# Stepwise changes to a minibinder against an AbiEi family antitoxin

The target was a bacterial protein containing an AbiEi family antitoxin domain, from a type IV toxin-antitoxin system: MSTIQDDILARIRGQGRGKVFTPKDFLDLGSRDAADQSLSRLVKGGEIQRLGRGLYHYPRMNERLGIPLGPDLDEIAEALGRQTGSRVVPSGAVAANRLGLSTQVPAKPVYLTDGRTRQVRVGSTLFQIRHAPPKELPVGSRTGAMVFQALRHLGQAAVDDQVVARLRQALSLEQRQKLLRDAQYTTDWMAAVVRQIAQQEVDEVSHG

The starting binder was a 73-residue helical miniprotein: MFDDMSTEEKRRFLVRFFGLTVAEADAAIAAFEALRSGEDAPLPRNPLMSQYIFLLMNASPEIMKKIREAARR

Co-folded model of the target and the binder:
């Protein structure tokens, strides 16, 4: 028989280093109070790090120096959404950076939510989580939401063959197929871009 | 704090222990300074760059001691 603390640690280790957790992620394993106590003990034992109230991190380690790295900012934002049962997706600027379409990293990253607008400081980073009405939140998969936010941020004029190639590199084949299904809910120009991204080069008429 | 290290110490640490190229290290140093002042910054496309920057911005005194000692070797 494993304890709830053992089960929580096994799940954290199984999901891999770099992940951010909340107590809400473990309510299938036990009560909120038991999850809180277990996570607190894991912090004291050095197994995980506390990032802030209700936020925990299983850090990647730099092996040469034996020090923990910081969390991925998107992991923090997604965990903040889970705390409140809200959907959180990157803004256009964050999405463009995540997909490799921009090297600019925002000092105050903006995320969109169907929940309440709020600002949350985690370490030295101020997360700006802004309510967006349902019409402004992308319909479909998480992959589609990120791509459409990035494309809208760039604008049609800036989306050329180079951008399409970078998106193909950033997305798995499975993700590209999900994106193709999501295209039915987008503007005509974004749908055309999505079709280019999802195309496997099986019909290269221009080579002929 | 990481701020207190010389530029050469910062570069040596980033190259040696984070495995960055010299160009990536110099870009990371500039980005660290911009982000601390609240400005957006270009960062190299290194898969762990954001995690390195978060660490440097938030390192405990114990972690900073390790970084300084490593940079001096």
């Amino acid at each position: 028989m494993s304890t709830i603390q053992d089960d929580i640690l096994a799940r954290i280790r199984g999901q891999g280093r770099g992940k951010v957790f909340t107590p809400k992620d473990f309510l299938d394993l036990g009560s909120r109070d038991a999850a809180d106590q277990s996570l607190s003990r894991l912090v004291k034992g050095g197994e995980i790090q506390r990032l802030g109230r209700g936020l925990y991190h299983y850090p990647r380690m730099n092996e040469r120096l034996g020090i923990p790295l910081g969390p991925d900012l998107d992991e923090i934002a997604e965990a903040l959404g889970r705390q409140t049962g809200s959907r959180v997706v990157p803004s256009g600027a964050v999405a463009a950076n995540r997909l490799g379409l921009s090297t600019q990293v925002p000092a105050k990253p903006v995320y969109l939510t169907d929940g309440r607008t709020r600002q949350v400081r985690v370490g030295s980073t101020l997360f700006q989580i802004r309510h967006a009405p349902p019409k402004e939140l992308p319909v479909g998969s998480r992959t589609g939401a990120m791509v459409f936010q990035a494309l809208r941020h760039l604008g049609q004029a800036a989306v050329d063959d180079q951008v399409v190639a970078r998106l193909r590199q950033a997305l798995s084949l499975e993700q590209r197929q999900k994106l193709l299904r999501d295209a039915q809910y987008t503007t005509d120009w974004m749908a055309a871009v999505v079709r280019q991204i999802a195309q496997q080069e099986v019909d290269e008429v221009s080579h002929g | 704090m990481f701020d207190d290290m010389s530029t050469e110490e910062k570069r040596r640490f980033l190259v040696r222990f984070f495995g960055l190229t010299v160009a990536e290290a110099d870009a990371a140093i500039a980005a660290f300074e911009a982000l601390r002042s609240g400005e957006d910054a270009p960062l190299p496309r290194n898969p762990l760059m954001s995690q390195y920057i978060f660490l440097l911005m938030n390192a405990s005194p114990e972690i900073m001691k390790k970084i300084r000692e490593a940079a001096r070797r």

The site consisted mostly of target loops. Binder helices 1, 3 and 4 met the stretch from target N62 to L73, and helix 3 also reached target G123 and S124. The binder loop between helices 2 and 3 ran along target G100 to A107, hydrogen bonding to its backbone.

All structures and effects on binding were computational predictions, not measurements. Each design was made from the template, the best binder up to that point, and replaced it only if predicted to be better.

## 1. R45T

Binder R45 hydrogen bonded to the backbone of target G100 and rested against G100 and T103, near the like charge of target R166. With R45T in place, the target was predicted to be engaged about as well as by the template, which was kept. T45 only grazed target T103. Relief of charge repulsion may have offset the lost contacts.

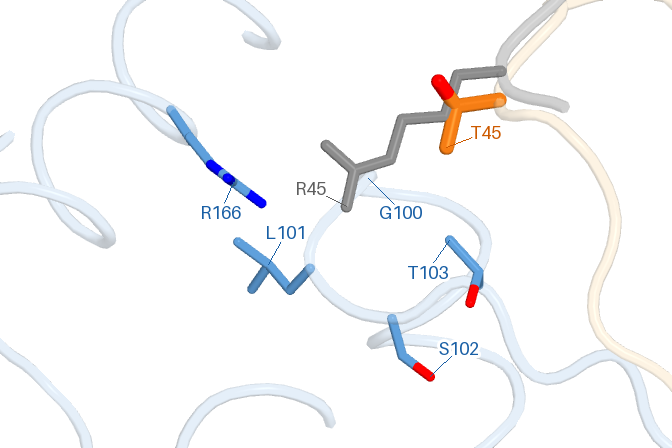
R45T beside target G100, T103 and R166, with the old side chain gray, the new one orange and target residues blue. Only one of the repeated predictions is pictured each time, with dashes for its possible hydrogen bonds; the text counts only contacts that most of the models share.

## 2. R16Q+A41E+L43F

Binder R16 lay near positively charged target R64. In the binder loop, A41 and L43 paired backbones with target V105 and T103, respectively, and L43 also leaned on V105. Carrying these changes, the binder formed a weaker predicted interaction than the template. Q16 made a backbone hydrogen bond to target R64 and F43 touched target V105, but both backbone pairings vanished, as did contacts of binder D40. The loop had probably been displaced, though no single change could be blamed.

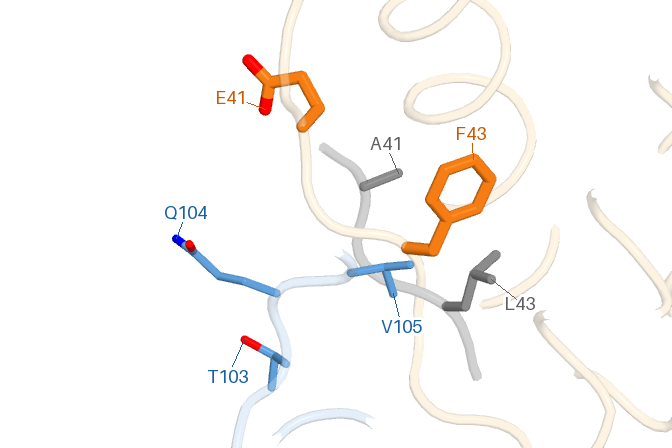
L43F and A41E beside target T103, Q104 and V105.

## 3. R16P+P42A

Binder R16, in helix 1, faced the like charge of target R64, while loop residue P42 only brushed target T103 and Q104. R16P+P42A strengthened predicted binding and became the template. P16 formed a backbone hydrogen bond to target R64, A42 remained peripheral, and binder I67 lost contact with target I67. Reduced repulsion or a less constrained loop could each have contributed.

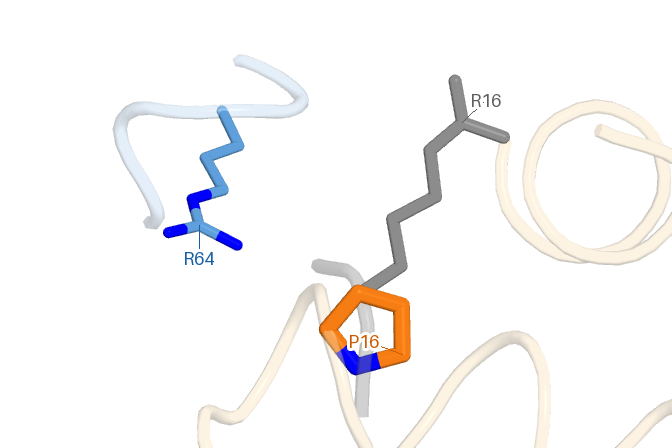
R16P beside target R64.

## 4. F13W

Binder F13, in helix 1, lay against target L65. The F13W variant was predicted to be an impaired binder and was dropped. W13 still met target L65. Elsewhere the binder gained contacts with target I67, P68 and I76, while its Q51 left target P71. These shifts did not explain the decline.

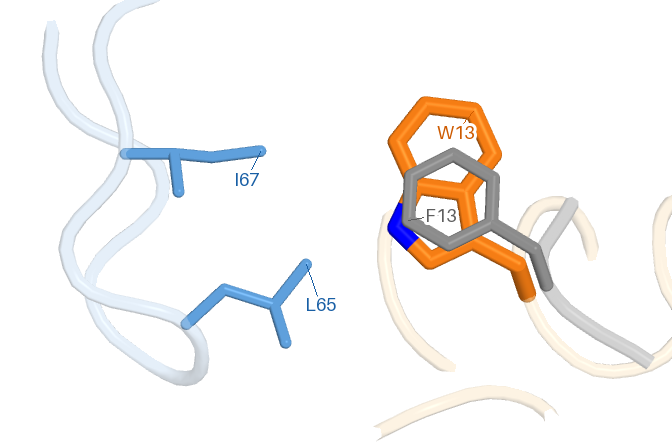
F13W beside target L65 and I67.

## 5. F17R+R45G+M57V

Binder F17 covered target R64 and L65 and made a backbone hydrogen bond to N62. Binder R45 contacted target G100 and T103, and M57 in helix 3 touched target S124. In the prediction, this mutant looked like a large step backward from the template. It could not be placed reliably on the target, so its contacts were unknown. A positive charge beside target R64 and a more flexible loop were both plausible liabilities.

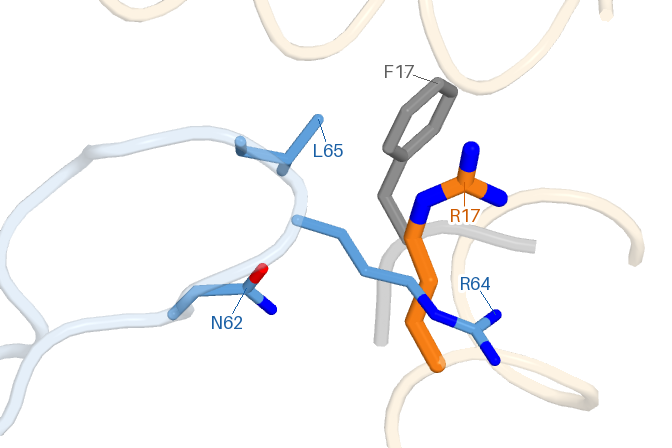
F17R with target N62, R64 and L65.

## 6. L43F

Binder L43 paired its backbone with target T103 and laid its side chain on target V105. With L43F in place, the target was predicted to be engaged better than by the template, and the change was carried forward. F43 kept both interactions. Binder A42, S50 and I53 gained contacts with target T103, L73 and V105, respectively, while binder F54 left target L73 and binder M57 left target S124. The aromatic ring may have consolidated a hydrophobic cluster around V105. The decline in design 2 therefore probably involved the accompanying changes.

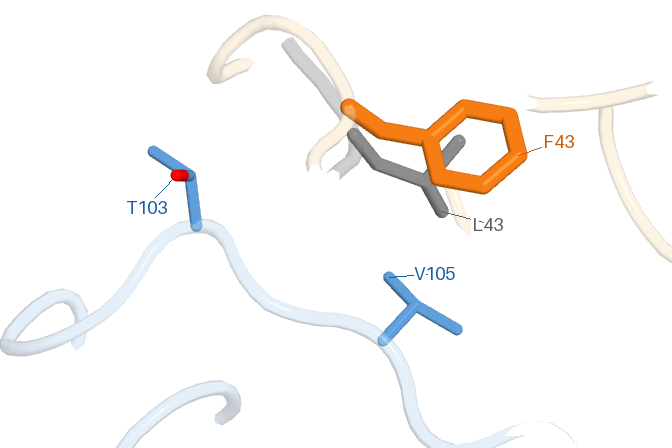
L43F beside target T103 and V105.

## 7. L35D+F43A

Binder L35, in helix 2, touched target V105 and A107, and binder F43 also covered V105. Carrying L35D+F43A, the binder formed a far weaker modelled interaction than the template. D35 scarcely reached target A107, and A43 kept only the backbone bond to target T103. Binder I53 also left target V105. Stripping the nonpolar cover from this valine was the likely cost, which new contacts from binder F18 did not repay.

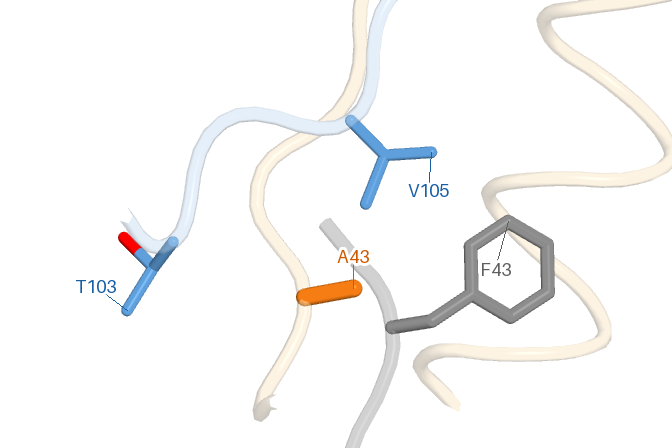
F43A beside target T103 and V105.

## 8. F17Y+F54W+K66T

Binder F17 contacted target N62, R64 and L65, and F54 in helix 3 lay on target G70, P71 and V122. Binder K66, in helix 4, touched target I67 and hydrogen bonded to the target G66 backbone. Together the changes strengthened computed binding and gave the next template. W54 kept the phenylalanine's partners and added target L51, L73, I76 and G123. Y17 and T66 retained the packing but lost the hydrogen bonds. Fuller occupation of a hydrophobic pocket by the indole was a plausible reason, although the changes were not separated.

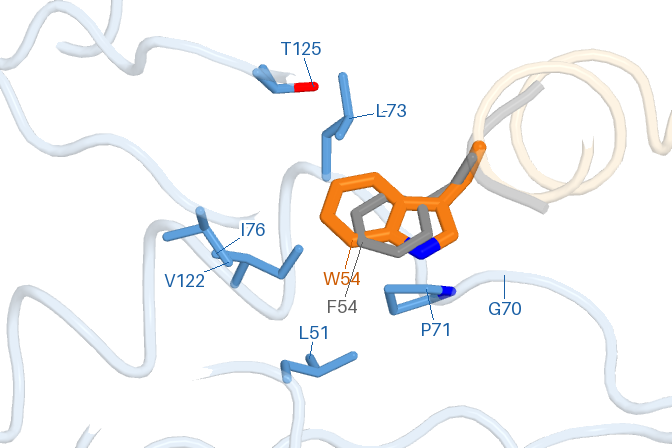
F54W among target L51, G70, P71, L73, I76 and V122.

## 9. F43I+N58S

Binder F43 engaged target T103 and V105, while N58 in helix 3 hydrogen bonded to both the backbone and side chain of target S124. The variant was predicted to be severely impaired relative to the template. I43 kept the same partners, but S58 made no stable contact. Binder I53 left target V105, and binder W54 left target G70 and I76. Serine was probably too short to reach S124, and branched isoleucine may have supported neighbouring packing less well.

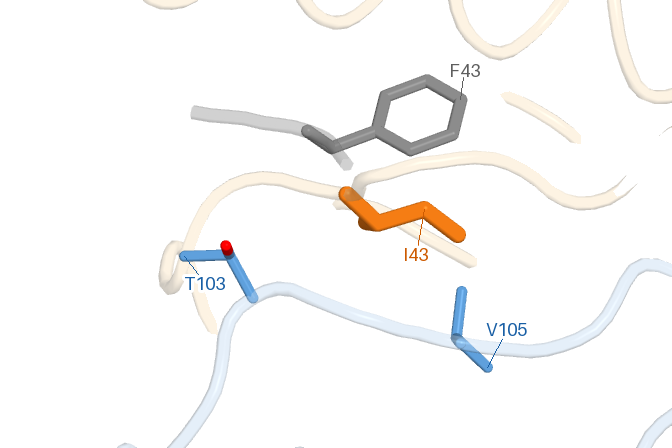
F43I beside target T103 and V105.

## 10. R45V+L55Y

Binder R45 contacted target G100, T103 and R166, and L55 in helix 3 rested on target I67. As modelled, the mutant looked like a major setback, and the template stood. V45 touched only target T103. Y55 spread across target I67 to G70 and hydrogen bonded to the P68 backbone, but binder A42, Q51 and W54 each lost packing. The bulky tyrosine may have shifted helix 3, with the lost bond to target G100 possibly adding to the cost.

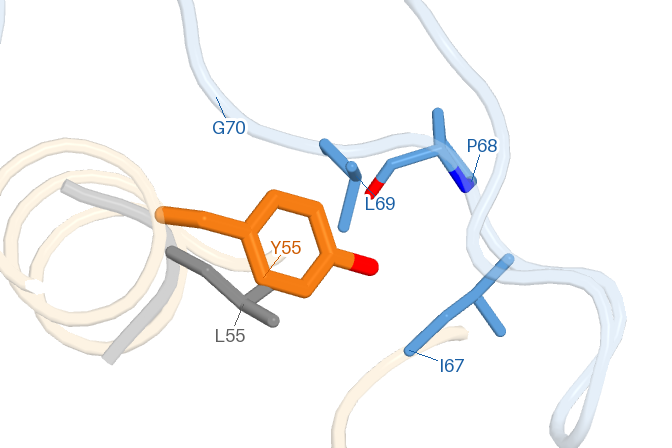
L55Y beside target I67, P68, L69 and G70.

## 11. A42D

Binder A42 touched target T103 and made a backbone hydrogen bond to target Q104. With A42D in place, the target was predicted to be engaged about as well as by the template, so the change was not adopted. D42 hydrogen bonded to target T103 and the Q104 backbone, and binder Y52 reached target N62. Losses at binder P16, Q51 and I53, along with the cost of desolvating a carboxylate, may have cancelled these gains.

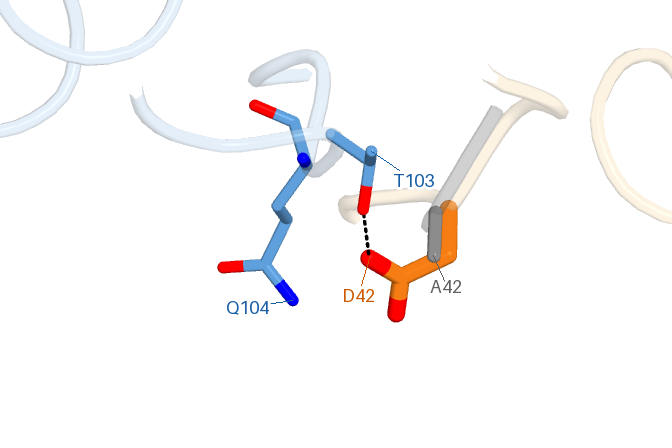
A42D beside target T103 and Q104.

## 12. G38I+D40L

In the binder loop, G38 skimmed target A107, while D40 lay against target P106 and hydrogen bonded to the A107 backbone. Carrying G38I+D40L, the binder was expected to interact far more weakly than the template. No dependable bound arrangement emerged. Leucine could not supply aspartate's side-chain hydrogen bond, and isoleucine may have resisted a turn that glycine allowed.

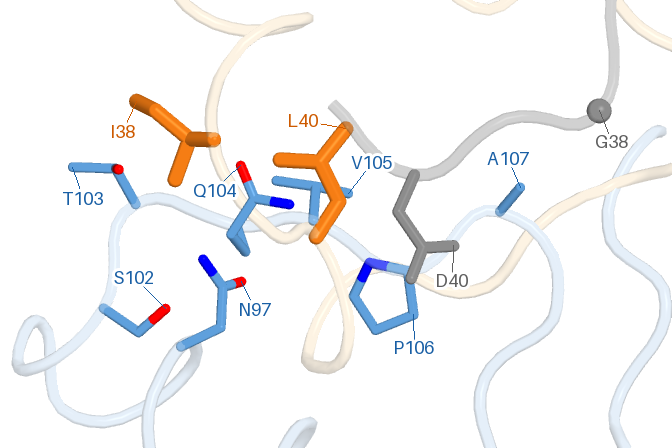
D40L and G38I, laid onto the template's pose, near target Q104, V105, P106 and A107.

## 13. W54Y

Binder W54 occupied the pocket lined by target L51, G70, P71, L73, I76, V122 and G123. W54Y left predicted binding about the same, and tryptophan was retained. Y54 kept target L51, G70, P71 and I76, while binder L55 left target I67. Tyrosine apparently filled enough of the pocket, suggesting that some tryptophan contacts were dispensable.

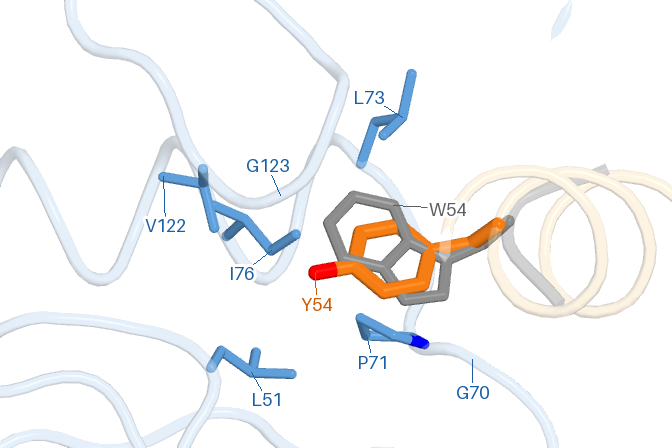
W54Y among target L51, G70, P71, L73, I76, V122 and G123.

## 14. A41F+A42D

Binder A41 paired its backbone with target V105, and binder A42 contacted target T103 and Q104. The computed verdict was a poorer binder than the template. F41 kept the pairing and added packing against target V105, and D42 hydrogen bonded to target T103. However, binder L35 and F43 left V105, and binder R45 lost its bond to target G100. Because A42D alone had been neutral, F41 was the likelier cause, perhaps by crowding out the valine's existing partners.

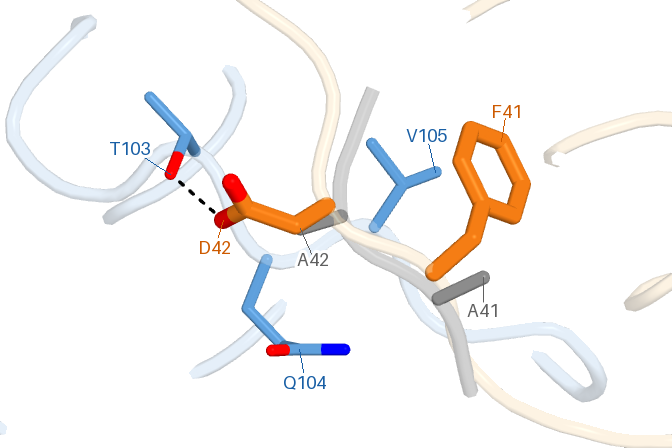
A41F and A42D beside target T103, Q104 and V105.

## 15. R45G+W54Y

Binder R45 reached target G100, T103 and R166, while binder W54 filled the pocket around target P71. In the prediction, this mutant looked much worse than the template. G45 only grazed target N97 and S102, Y54 met just target G70, P71 and L73, and binder A42 and I53 lost packing. Since W54Y alone had been neutral, R45G or its combination with tyrosine was implicated. Threonine had been tolerated at position 45 of the starting binder, so glycine's flexibility seemed a likelier cause than the lost charge.

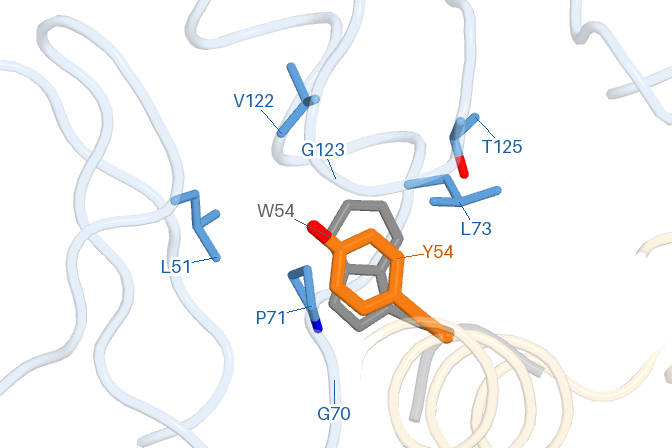
W54Y among target L51, G70, P71, L73 and V122.

## 16. Y17D+Y52M+L55V

Binder Y17 lay across target R64 and L65, and Y52 and L55 in helix 3 touched target L69 and I67, respectively. With these changes in place, the target was predicted to be engaged less well than by the template. D17 formed a salt bridge with target R64 and still touched L65, but binder P16 lost its bond to R64. M52 had no lasting contact, and V55 moved to target L69. The salt bridge probably could not make up for reduced nonpolar packing.

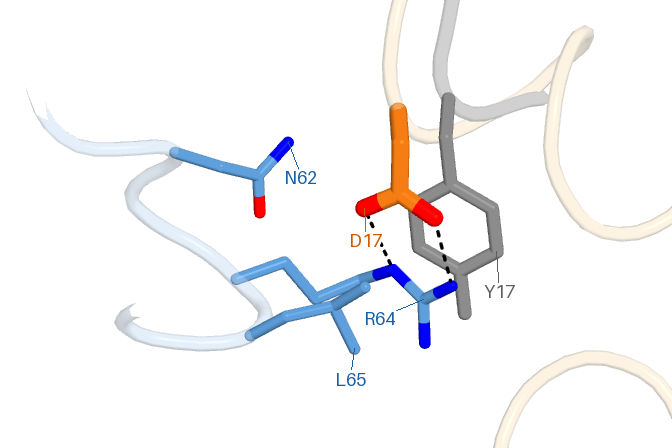
Y17D beside target N62, R64 and L65.

## 17. E39Y+S50G

Binder E39, in the loop, and S50, in helix 3, made only glancing contact with target A107 and D72, respectively. Carrying E39Y+S50G, the binder formed a far weaker predicted interaction than the template, and its position on the target was uncertain. The original contacts did not explain so large a loss. Glycine may have destabilized helix 3, or tyrosine may have reshaped the loop.

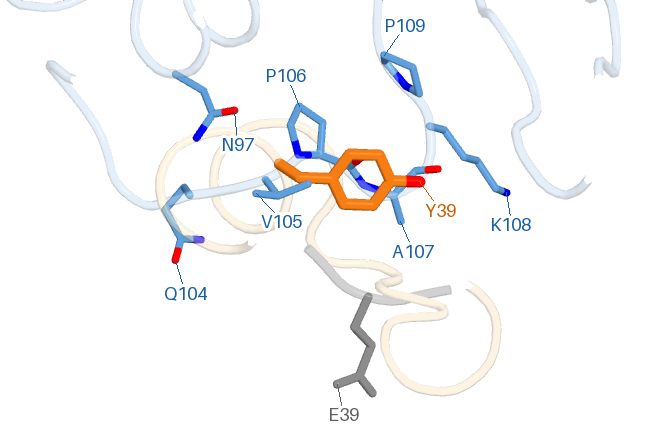
E39Y, laid onto the template's pose, near target V105, P106, A107 and K108.

## The best design and what the target favored

Design 8 was the best overall, with far better predicted binding than the starting binder and a confidently modelled interface. It carried R16P+F17Y+P42A+L43F+F54W+K66T.

Its sequence was: MFDDMSTEEKRRFLVPYFGLTVAEADAAIAAFEALRSGEDAAFPRNPLMSQYIWLLMNASPEIMKTIREAARR

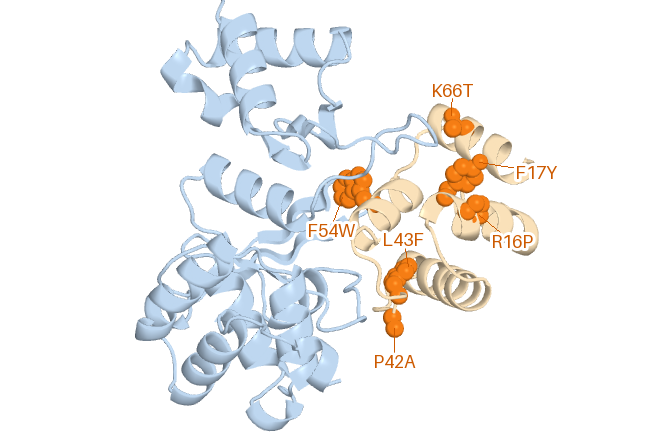
The final complex, with the target pale blue, the binder pale orange and side chains that differ from the start as orange spheres.

The predictions favored a binder loop that paired its backbone with target T103 and V105. The preferred loop had a hydrogen-bonding aspartate at binder position 40, a small residue at 41 and phenylalanine at 43, which joined binder L35 and I53 around target V105. Position 42 accepted alanine or aspartate, and position 45 accepted arginine or, in the starting binder, threonine.

In helix 3, they favored tryptophan or tyrosine at binder position 54 for the pocket around target P71 and I76, and asparagine at 58 for target S124. Binder F13, Y17, Y52, L55 and I63 supplied aromatic or aliphatic cover for target L65, I67 and L69, and uncharged P16 sat beside target R64.

The predictions disfavored tryptophan at binder position 13. They also disfavored combinations that uncovered target V105, enlarged binder positions 41 or 55, altered binder residues 38 to 40, or put glycine at 45 or 50, although individual blame remained uncertain. Added contacts often brought no predicted gain when established ones were lost.